# Shaping a minibinder for a DUF4827 domain-containing protein

Target, a DUF4827 domain-containing protein from Bacteroidales: MKLSHLCLLTVAGIASAASFSSCDNGKSYADLLTEETHAVNYYLSNHRVVDEIPADSVFEYGADAPYYRIDEDSNLYMQVINPGTPDNKVEDDELIYFRYTRYNLKYYFDTDEMVGSGNSNNMNINATSFRFGNTMLSSASQYGMGIQEPLKFLGVDCEVNLVVKSQLGPTDDIAAVVPYMYNLRYFRQPY

Starting binder: NDDDDDAFVSEAALDKLLEIYEQAKAIVERSGGKEAGMSDEERLIVKAQLSPRFVELLSNLLARR

Folding the sequences together gives this model.
């Protein structure tokens, strides 16, 4: 038995006192999840929202398009800006490059400011990438699986605005319980 | 290209995820996996941390550690 296992057993006994301090900044994980949902709803309240995917998979698109709820657990909402080319569909495990700008929705909830970050308009920063549907690669945890989901419905050359709750986001966002709104474009080449 | 060795995963973030995941497991064990045995807060935690997609992702992340 390693020393770390012995220390874990000892710490478990002392960690009973840590349950007294388990609330980071006075908030439980459940509180953080509730605040996340409030922040997402605050953003979505300014948009038309559709709770189901169109039966024919034909989305409204453009600046006035609604956000569609595209997952069963309400972790993803997608506004289609450009659906791309219908026949330009991604294949499983295909290498896809993407550019994004993302906005912290808890920050937006607190301040009414949409402050973007990412690589969308800075060509001095390389495009980021993933292999579609590949959960084994570090890119799955680094960027989250949520940003891959639009490609299940749209052409690779699409552009979307995507609200991503923390559970389908990067590992850091999962831990901090932070939802983001992403503007996303995808490519088969590293533009 | 798809170089996994360049992965950017905070050790502190991973430790926090494991702590939250263990909370969810403890709730399921105590409640026998039944929603009726859970409070609203407990259901929220379990839904967040024990979804099939999250469990798979967490498993893969831990396998790389």
């Amino acid at each position: 038995m390693k020393l770390s296992h012995l220390c874990l057993l000892t710490v478990a006994g002392i960690a009973s006192a840590a349950s007294f301090s388990s609330c980071d900044n006075g908030k439980s994980y459940a509180d953080l999840l509730t605040e996340e949902t409030h922040a997402v709803n605050y953003y979505l309240s300014n948009h038309r929202v559709v709770d189901e995917i169109p039966a024919d998979s034909v989305f409204e698109y453009g600046a006035d398009a609604p956000y569609y709820r595209i997952d069963e657990d309400s972790n993803l909402y997608m506004q289609v800006i450009n659906p791309g080319t219908p026949d330009n569909k991604v294949e499983d495990d295909e290498l896809i490059y993407f550019r994004y700008t993302r906005y912290n929705l808890k920050y937006y909830f607190d301040t009414d400011e949409m402050v973007g970050s990412g690589n969308s308009n800075n060509m001095n920063i390389n495009a980021t990438s993933f292999r579609f549907g590949n959960t084994m690669l570090s890119s799955a945890s680094q960027y989250g699986m949520g940003i891959q989901e639009p490609l299940k419905f749209l052409g690779v050359d699409c552009e979307v605005n995507l609200v991503v709750k923390s559970q389908l986001g990067p590992t850091d966002d999962i831990a901090a319980v932070v939802p983001y709104m992403y503007n996303l474009r995808y490519f088969r080449q590293p533009y | 290209n798809d170089d996994d060795d360049d992965a950017f995963v905070s050790e502190a973030a991973l430790d926090k995820l494991l702590e939250i995941y263990e909370q969810a497991k403890a709730i399921v064990e105590r409640s026998g996996g039944k929603e009726a045995g859970m409070s609203d807060e407990e259901r929220l935690i379990v839904k967040a941390q024990l979804s099939p997609r999250f469990v798979e992702l967490l498993s893969n992340l831990l396998a790389r550690r």

All structures and binding outcomes here are computed predictions, with no measurements behind them.

## The binder's helices and N-terminal loop

Trial 1. Does Leu44→Val make the binder stick better to the target?

Prediction: No, it makes binding worse. Neither the starting design nor this helix 2 variant has a reliable placement on the target, so contacts cannot explain the loss. Valine is shorter than leucine and branches next to the backbone, which may suit the helix less well.

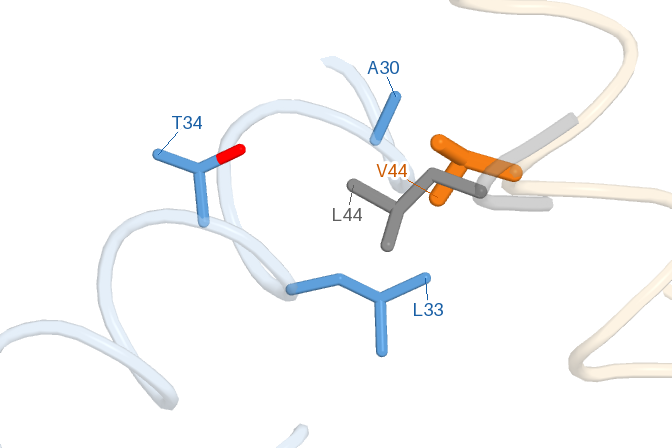
Leu44→Val with target Ala30, Leu33 and Thr34, showing the old side chain in gray, the new one in orange and target residues in blue. Here and below, any dashes link polar atoms that lie close in one sampled model; the text follows the consensus of the predictions, so the two can differ.

Trial 2. What verdict does Ala13→Leu earn?

Prediction: Unfavourable; modelled binding goes down. The substitution adds hydrophobic bulk to helix 1. Crowding is one possible cause, but the docking is uncertain with either residue.

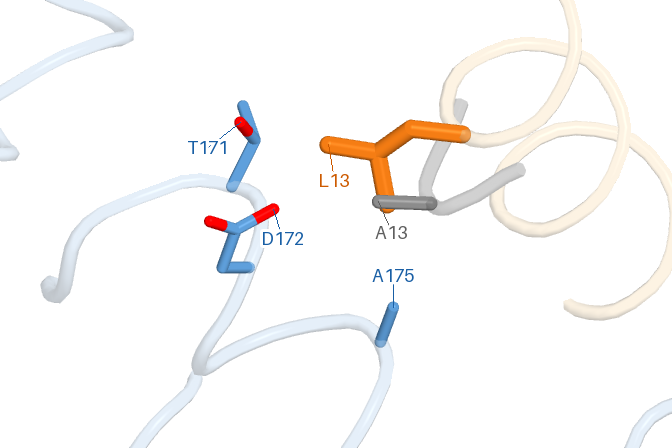
Ala13→Leu with target Thr171, Asp172 and Ala175.

Trial 3. Is the Leu44→Pro variant a stronger binder than the best design so far?

Prediction: No, it is expected to be weaker. Again there are no dependable contacts to compare. Proline lacks the backbone NH that a helix uses for hydrogen bonding, so both substitutions at position 44 may unsettle helix 2.

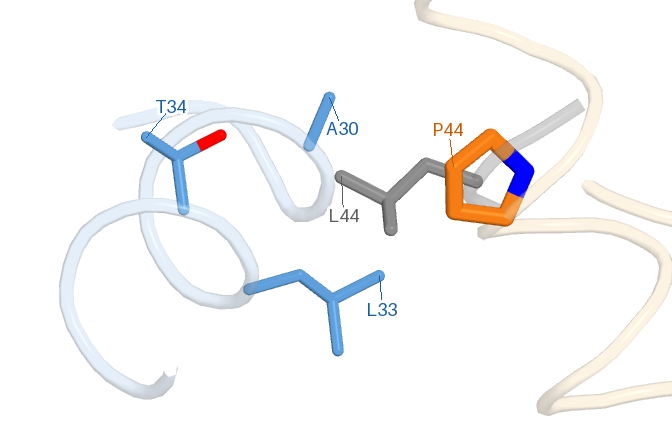
Leu44→Pro with target Ala30, Leu33 and Thr34.

Trial 4. Briefly, what does Ala7→Asp do to binding?

Prediction: It has no appreciable computed effect. A negative charge at this binder loop position leaves the docking unresolved, and Ala7 stays.

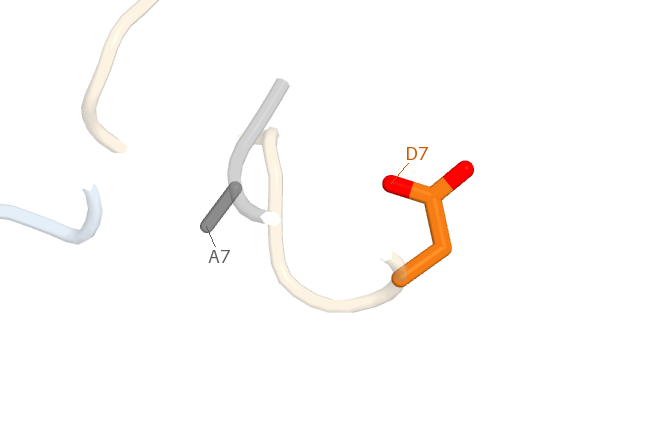
Ala7→Asp, with the old binder laid onto the new pose.

Trial 5. Is Arg64→Phe likely to strengthen binding?

Prediction: No, it is probably neutral. An aromatic ring replaces a positive charge on helix 3, and the binder still finds no definite seat on the target.

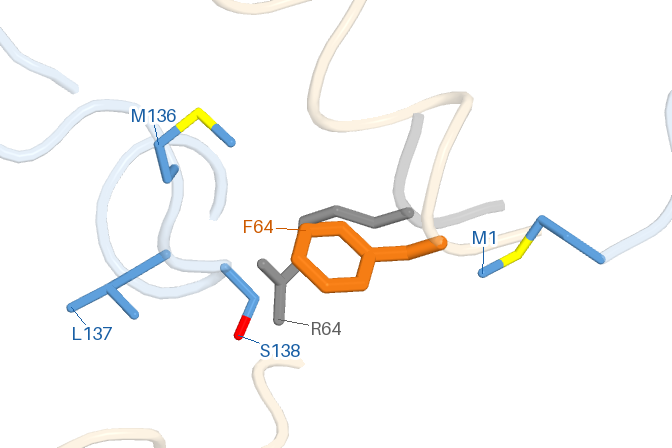
Arg64→Phe with target Met136, Leu137 and Ser138.

Trial 6. Does Arg64→Thr undermine the best design so far?

Prediction: No, it keeps pace. The placement remains uncertain. Charged, aromatic and small polar side chains fare alike here, suggesting that position 64 matters little at this stage, and arginine is retained.

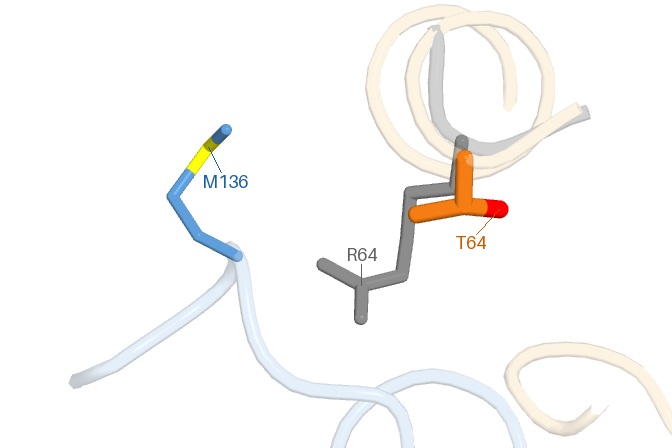
Arg64→Thr with target Met136, the old binder laid onto the new pose.

Trial 7. Does Lys47→Ser help the binder hold on to the target?

Prediction: No, modelled binding stays roughly where it was. Helix 2 loses a long, positively charged side chain, but neither version docks clearly enough to reveal its partners.

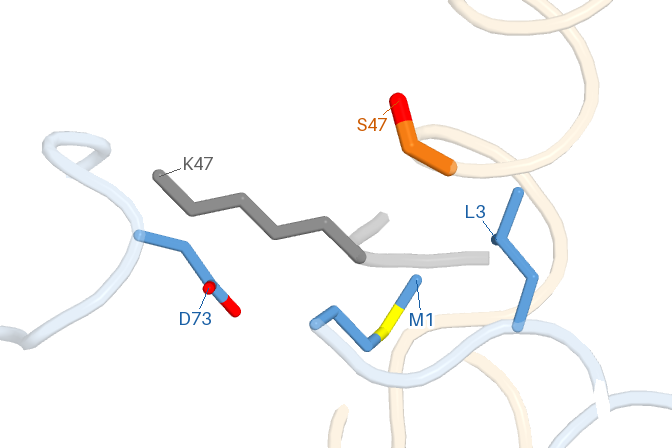
Lys47→Ser with target Met1, Leu3 and Asp73.

Trial 8. What is the verdict on Asp2→Glu?

Prediction: Neutral; computed binding is flat. Asp2, in the binder's loop, has no contacts that can be trusted, while Glu2 just grazes target Arg131. The charges are complementary, but the encounter is presumably too marginal to help.

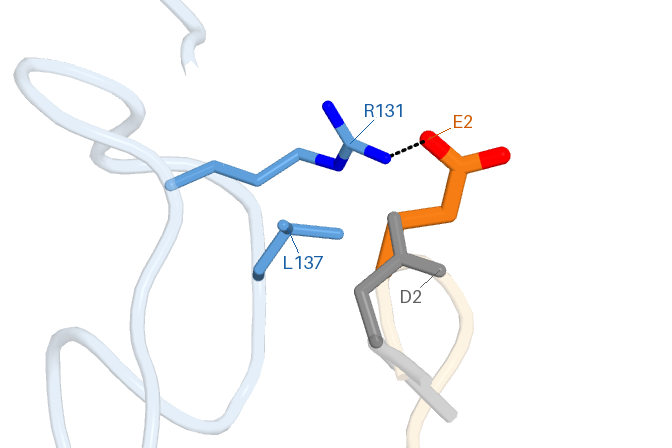
Asp2→Glu with target Arg131 and Leu137.

Trial 9. Is the Glu41→Asn variant a stronger binder than the best design so far?

Prediction: No, it comes out equivalent. Removing this negative charge from helix 2 leaves the binding arrangement undefined. The starting sequence remains the best design so far.

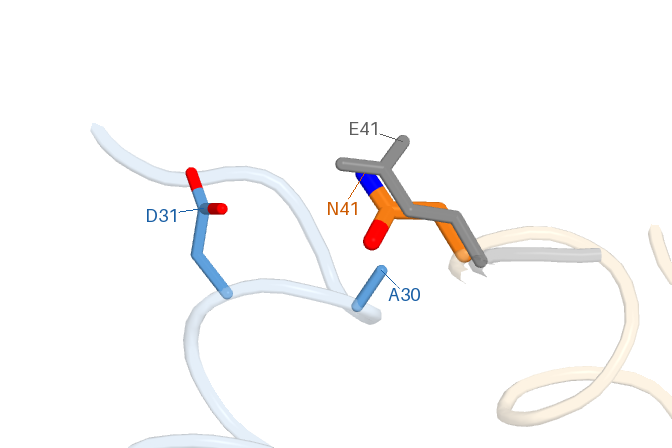
Glu41→Asn with target Ala30 and Asp31.

## Around target Ile174 and Tyr29

Trial 10. In brief, how does Phe54→Gln affect binding?

Prediction: It improves modelled binding and is carried forward. With Phe54 the binder has no settled position; now Gln54, on helix 3, rests against target Ile174. Glutamine can pack through its methylene groups while leaving its amide exposed to water, so it may fit where a rigid ring does not.

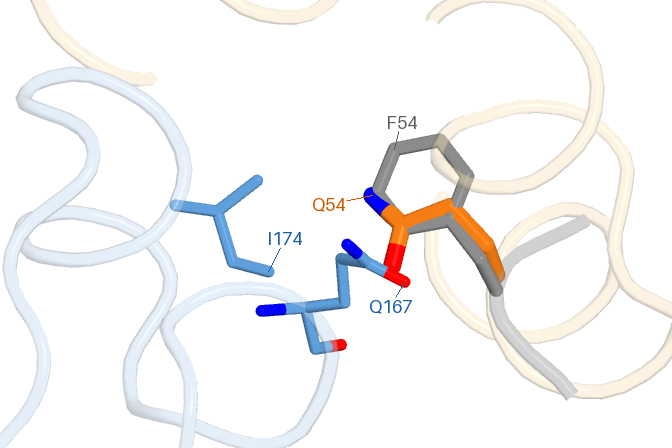
Phe54→Gln with target Gln167 and Ile174.

Trial 11. Is Ile20→Lys likely to strengthen binding?

Prediction: No, it probably weakens it greatly. Ile20, on helix 1, lies against the ring of target Tyr29, whereas the lysine variant loses any reliable placement. A flexible, charged side chain seems a poor match for this hydrophobic contact, and Ile20 stays.

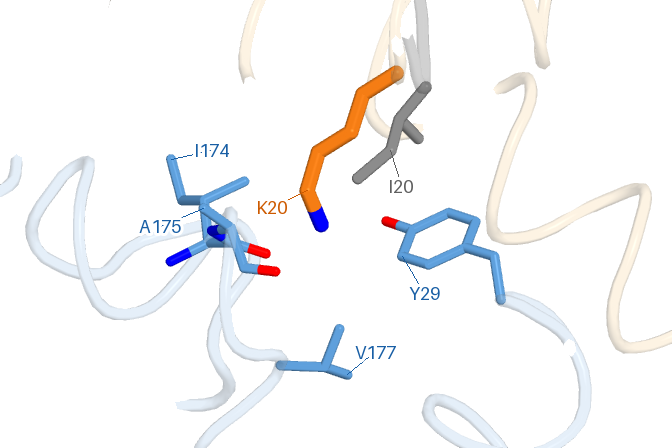
Ile20→Lys with target Tyr29, Ile174 and Ala175, the variant laid onto the earlier design's pose.

## Along target Thr135 to Met145

Trial 12. Does Ala7→Phe/Glu56→Asp/Asn60→Arg undermine what the best design so far does well?

Prediction: No, it builds on it with a large gain, and all three substitutions are kept. In the binder's loop, Ala7 touches target Ser138 and Gln142, while the larger Phe7 spans Ser141, Gln142 and Thr171. On helix 3, Glu56 and Asn60 both hydrogen-bond to target Thr135 and pack against Thr135 and Met136 respectively; their replacements make no lasting target contact.

The binder also shifts. Its Asp2 gains a hydrogen bond to target Ser139, its Ala48 backbone gains one to target Tyr29, and its Arg53 settles against target Thr135. Meanwhile, binder Val9 leaves target Thr171, and binder Gln49 loses its hydrogen bond and packing with target Tyr29. The broad ring of Phe7 is a plausible contributor, but no single substitution can be credited.

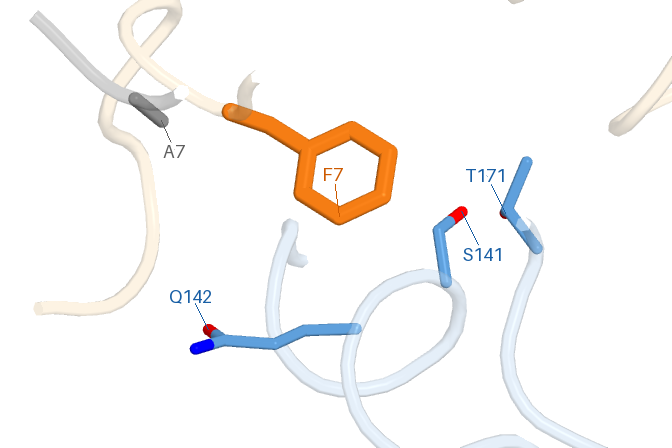
Ala7→Phe with target Ser141, Gln142 and Thr171, the old binder laid onto the new pose.

Trial 13. Does Arg53→Trp make the binder stick better?

Prediction: Yes, computed binding improves greatly, and Trp53 is carried forward. Arg53, on helix 3, packs against target Thr135 and hydrogen-bonds to its backbone and to target Ser141. Tryptophan gives up those bonds and lies across target Thr135, Ala140, Ser141 and Met145.

The binder moves again, restoring its Val9 contact with target Thr171 and losing the hydrogen bonds from its Asp2 and Ala48. A broad ring covering small side chains and a methionine appears to be worth more here than the lost polar interactions.

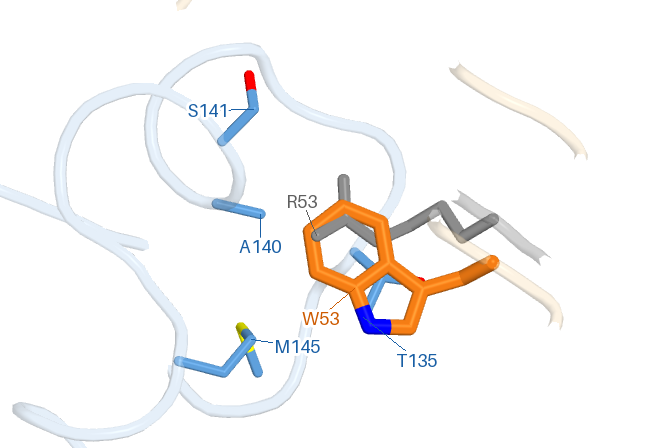
Arg53→Trp with target Thr135, Ala140, Ser141 and Met145.

## The binder's helix 1 and the loop before it

Trial 14. What verdict does Ile20→Lys earn in the repositioned binder?

Prediction: Unfavourable; expected binding drops sharply. Ile20 now touches both Tyr29 and Ile174 of the target, and with lysine the docking again becomes uncertain. The same result in two backgrounds suggests that this patch needs a nonpolar partner, and isoleucine is retained.

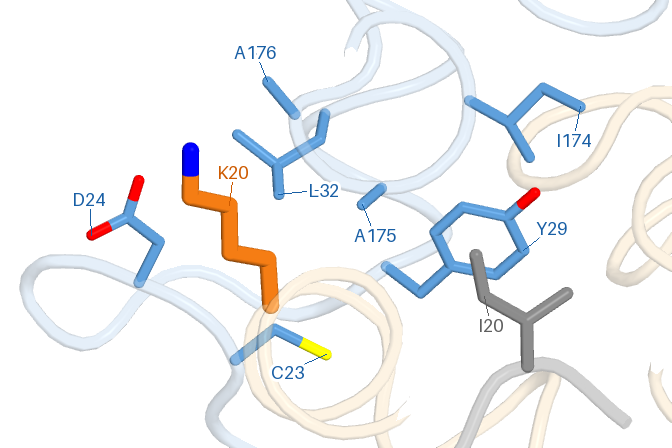
Ile20→Lys with target Tyr29, Leu32 and Ile174, the variant laid onto the earlier design's pose.

Trial 15. Is the Asp4→Ser variant a stronger binder than the best design so far?

Prediction: No, it is about equivalent and is not kept. Asp4, in the binder's loop, only brushes target Ser138, and serine finds no persistent partner. Binder Trp53 also loses its contact with target Ser141, apparently at little cost.

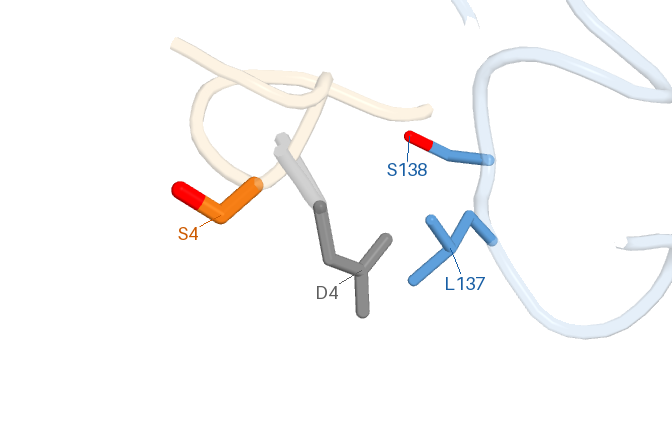
Asp4→Ser with target Leu137 and Ser138.

## The whole interface

The best design overall carries Ala7→Phe/Arg53→Trp/Phe54→Gln/Glu56→Asp/Asn60→Arg. It is predicted to bind far better than the start, through a well-defined interface.

Final binder: NDDDDDFFVSEAALDKLLEIYEQAKAIVERSGGKEAGMSDEERLIVKAQLSPWQVDLLSRLLARR

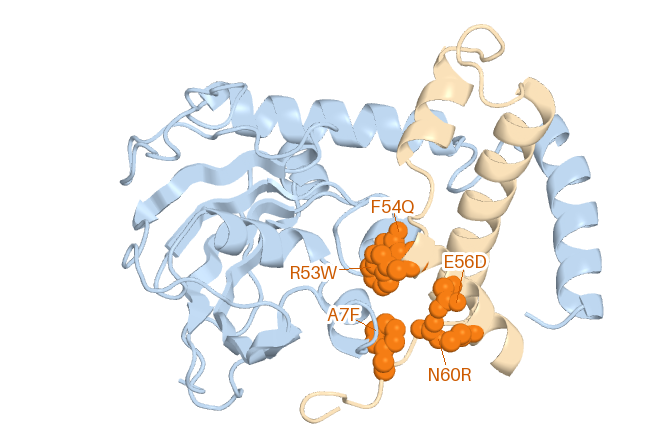
The final complex, with the target in pale blue, the binder in pale orange and side chains that differ from the start as orange spheres.

The predictions favour an interface built mainly on packing. The clearest preferences are a large aromatic side chain at binder position 53, covering target Thr135, Ala140, Ser141 and Met145, and a hydrophobic one at position 20, against target Tyr29 and Ile174. At binder position 54, glutamine is preferred to phenylalanine, although its contact with target Ile174 does not persist in the final model. Binder Phe7 ends up against target Ser138, Ser141 and Gln142, but its individual benefit is untested.

Other nonpolar binder residues extend the interface: Val9 and Leu17 meet target Thr171, while Ile45 and Ala48 meet target Tyr29. Binder Lys47 lies against target Asp73 and hydrogen-bonds through its backbone to target Gln167. Binder Glu41 sits near the like charge of target Asp31. Substitutions at 41 and 47 are neutral in the poorly placed starting design, which says little about their final roles.

The predictions argue against lysine at binder position 20 and, at least in the starting design, against leucine at 13 and valine or proline at 44. They favour keeping the hydrophobic contacts and broadening the packing, even at the price of some hydrogen bonds.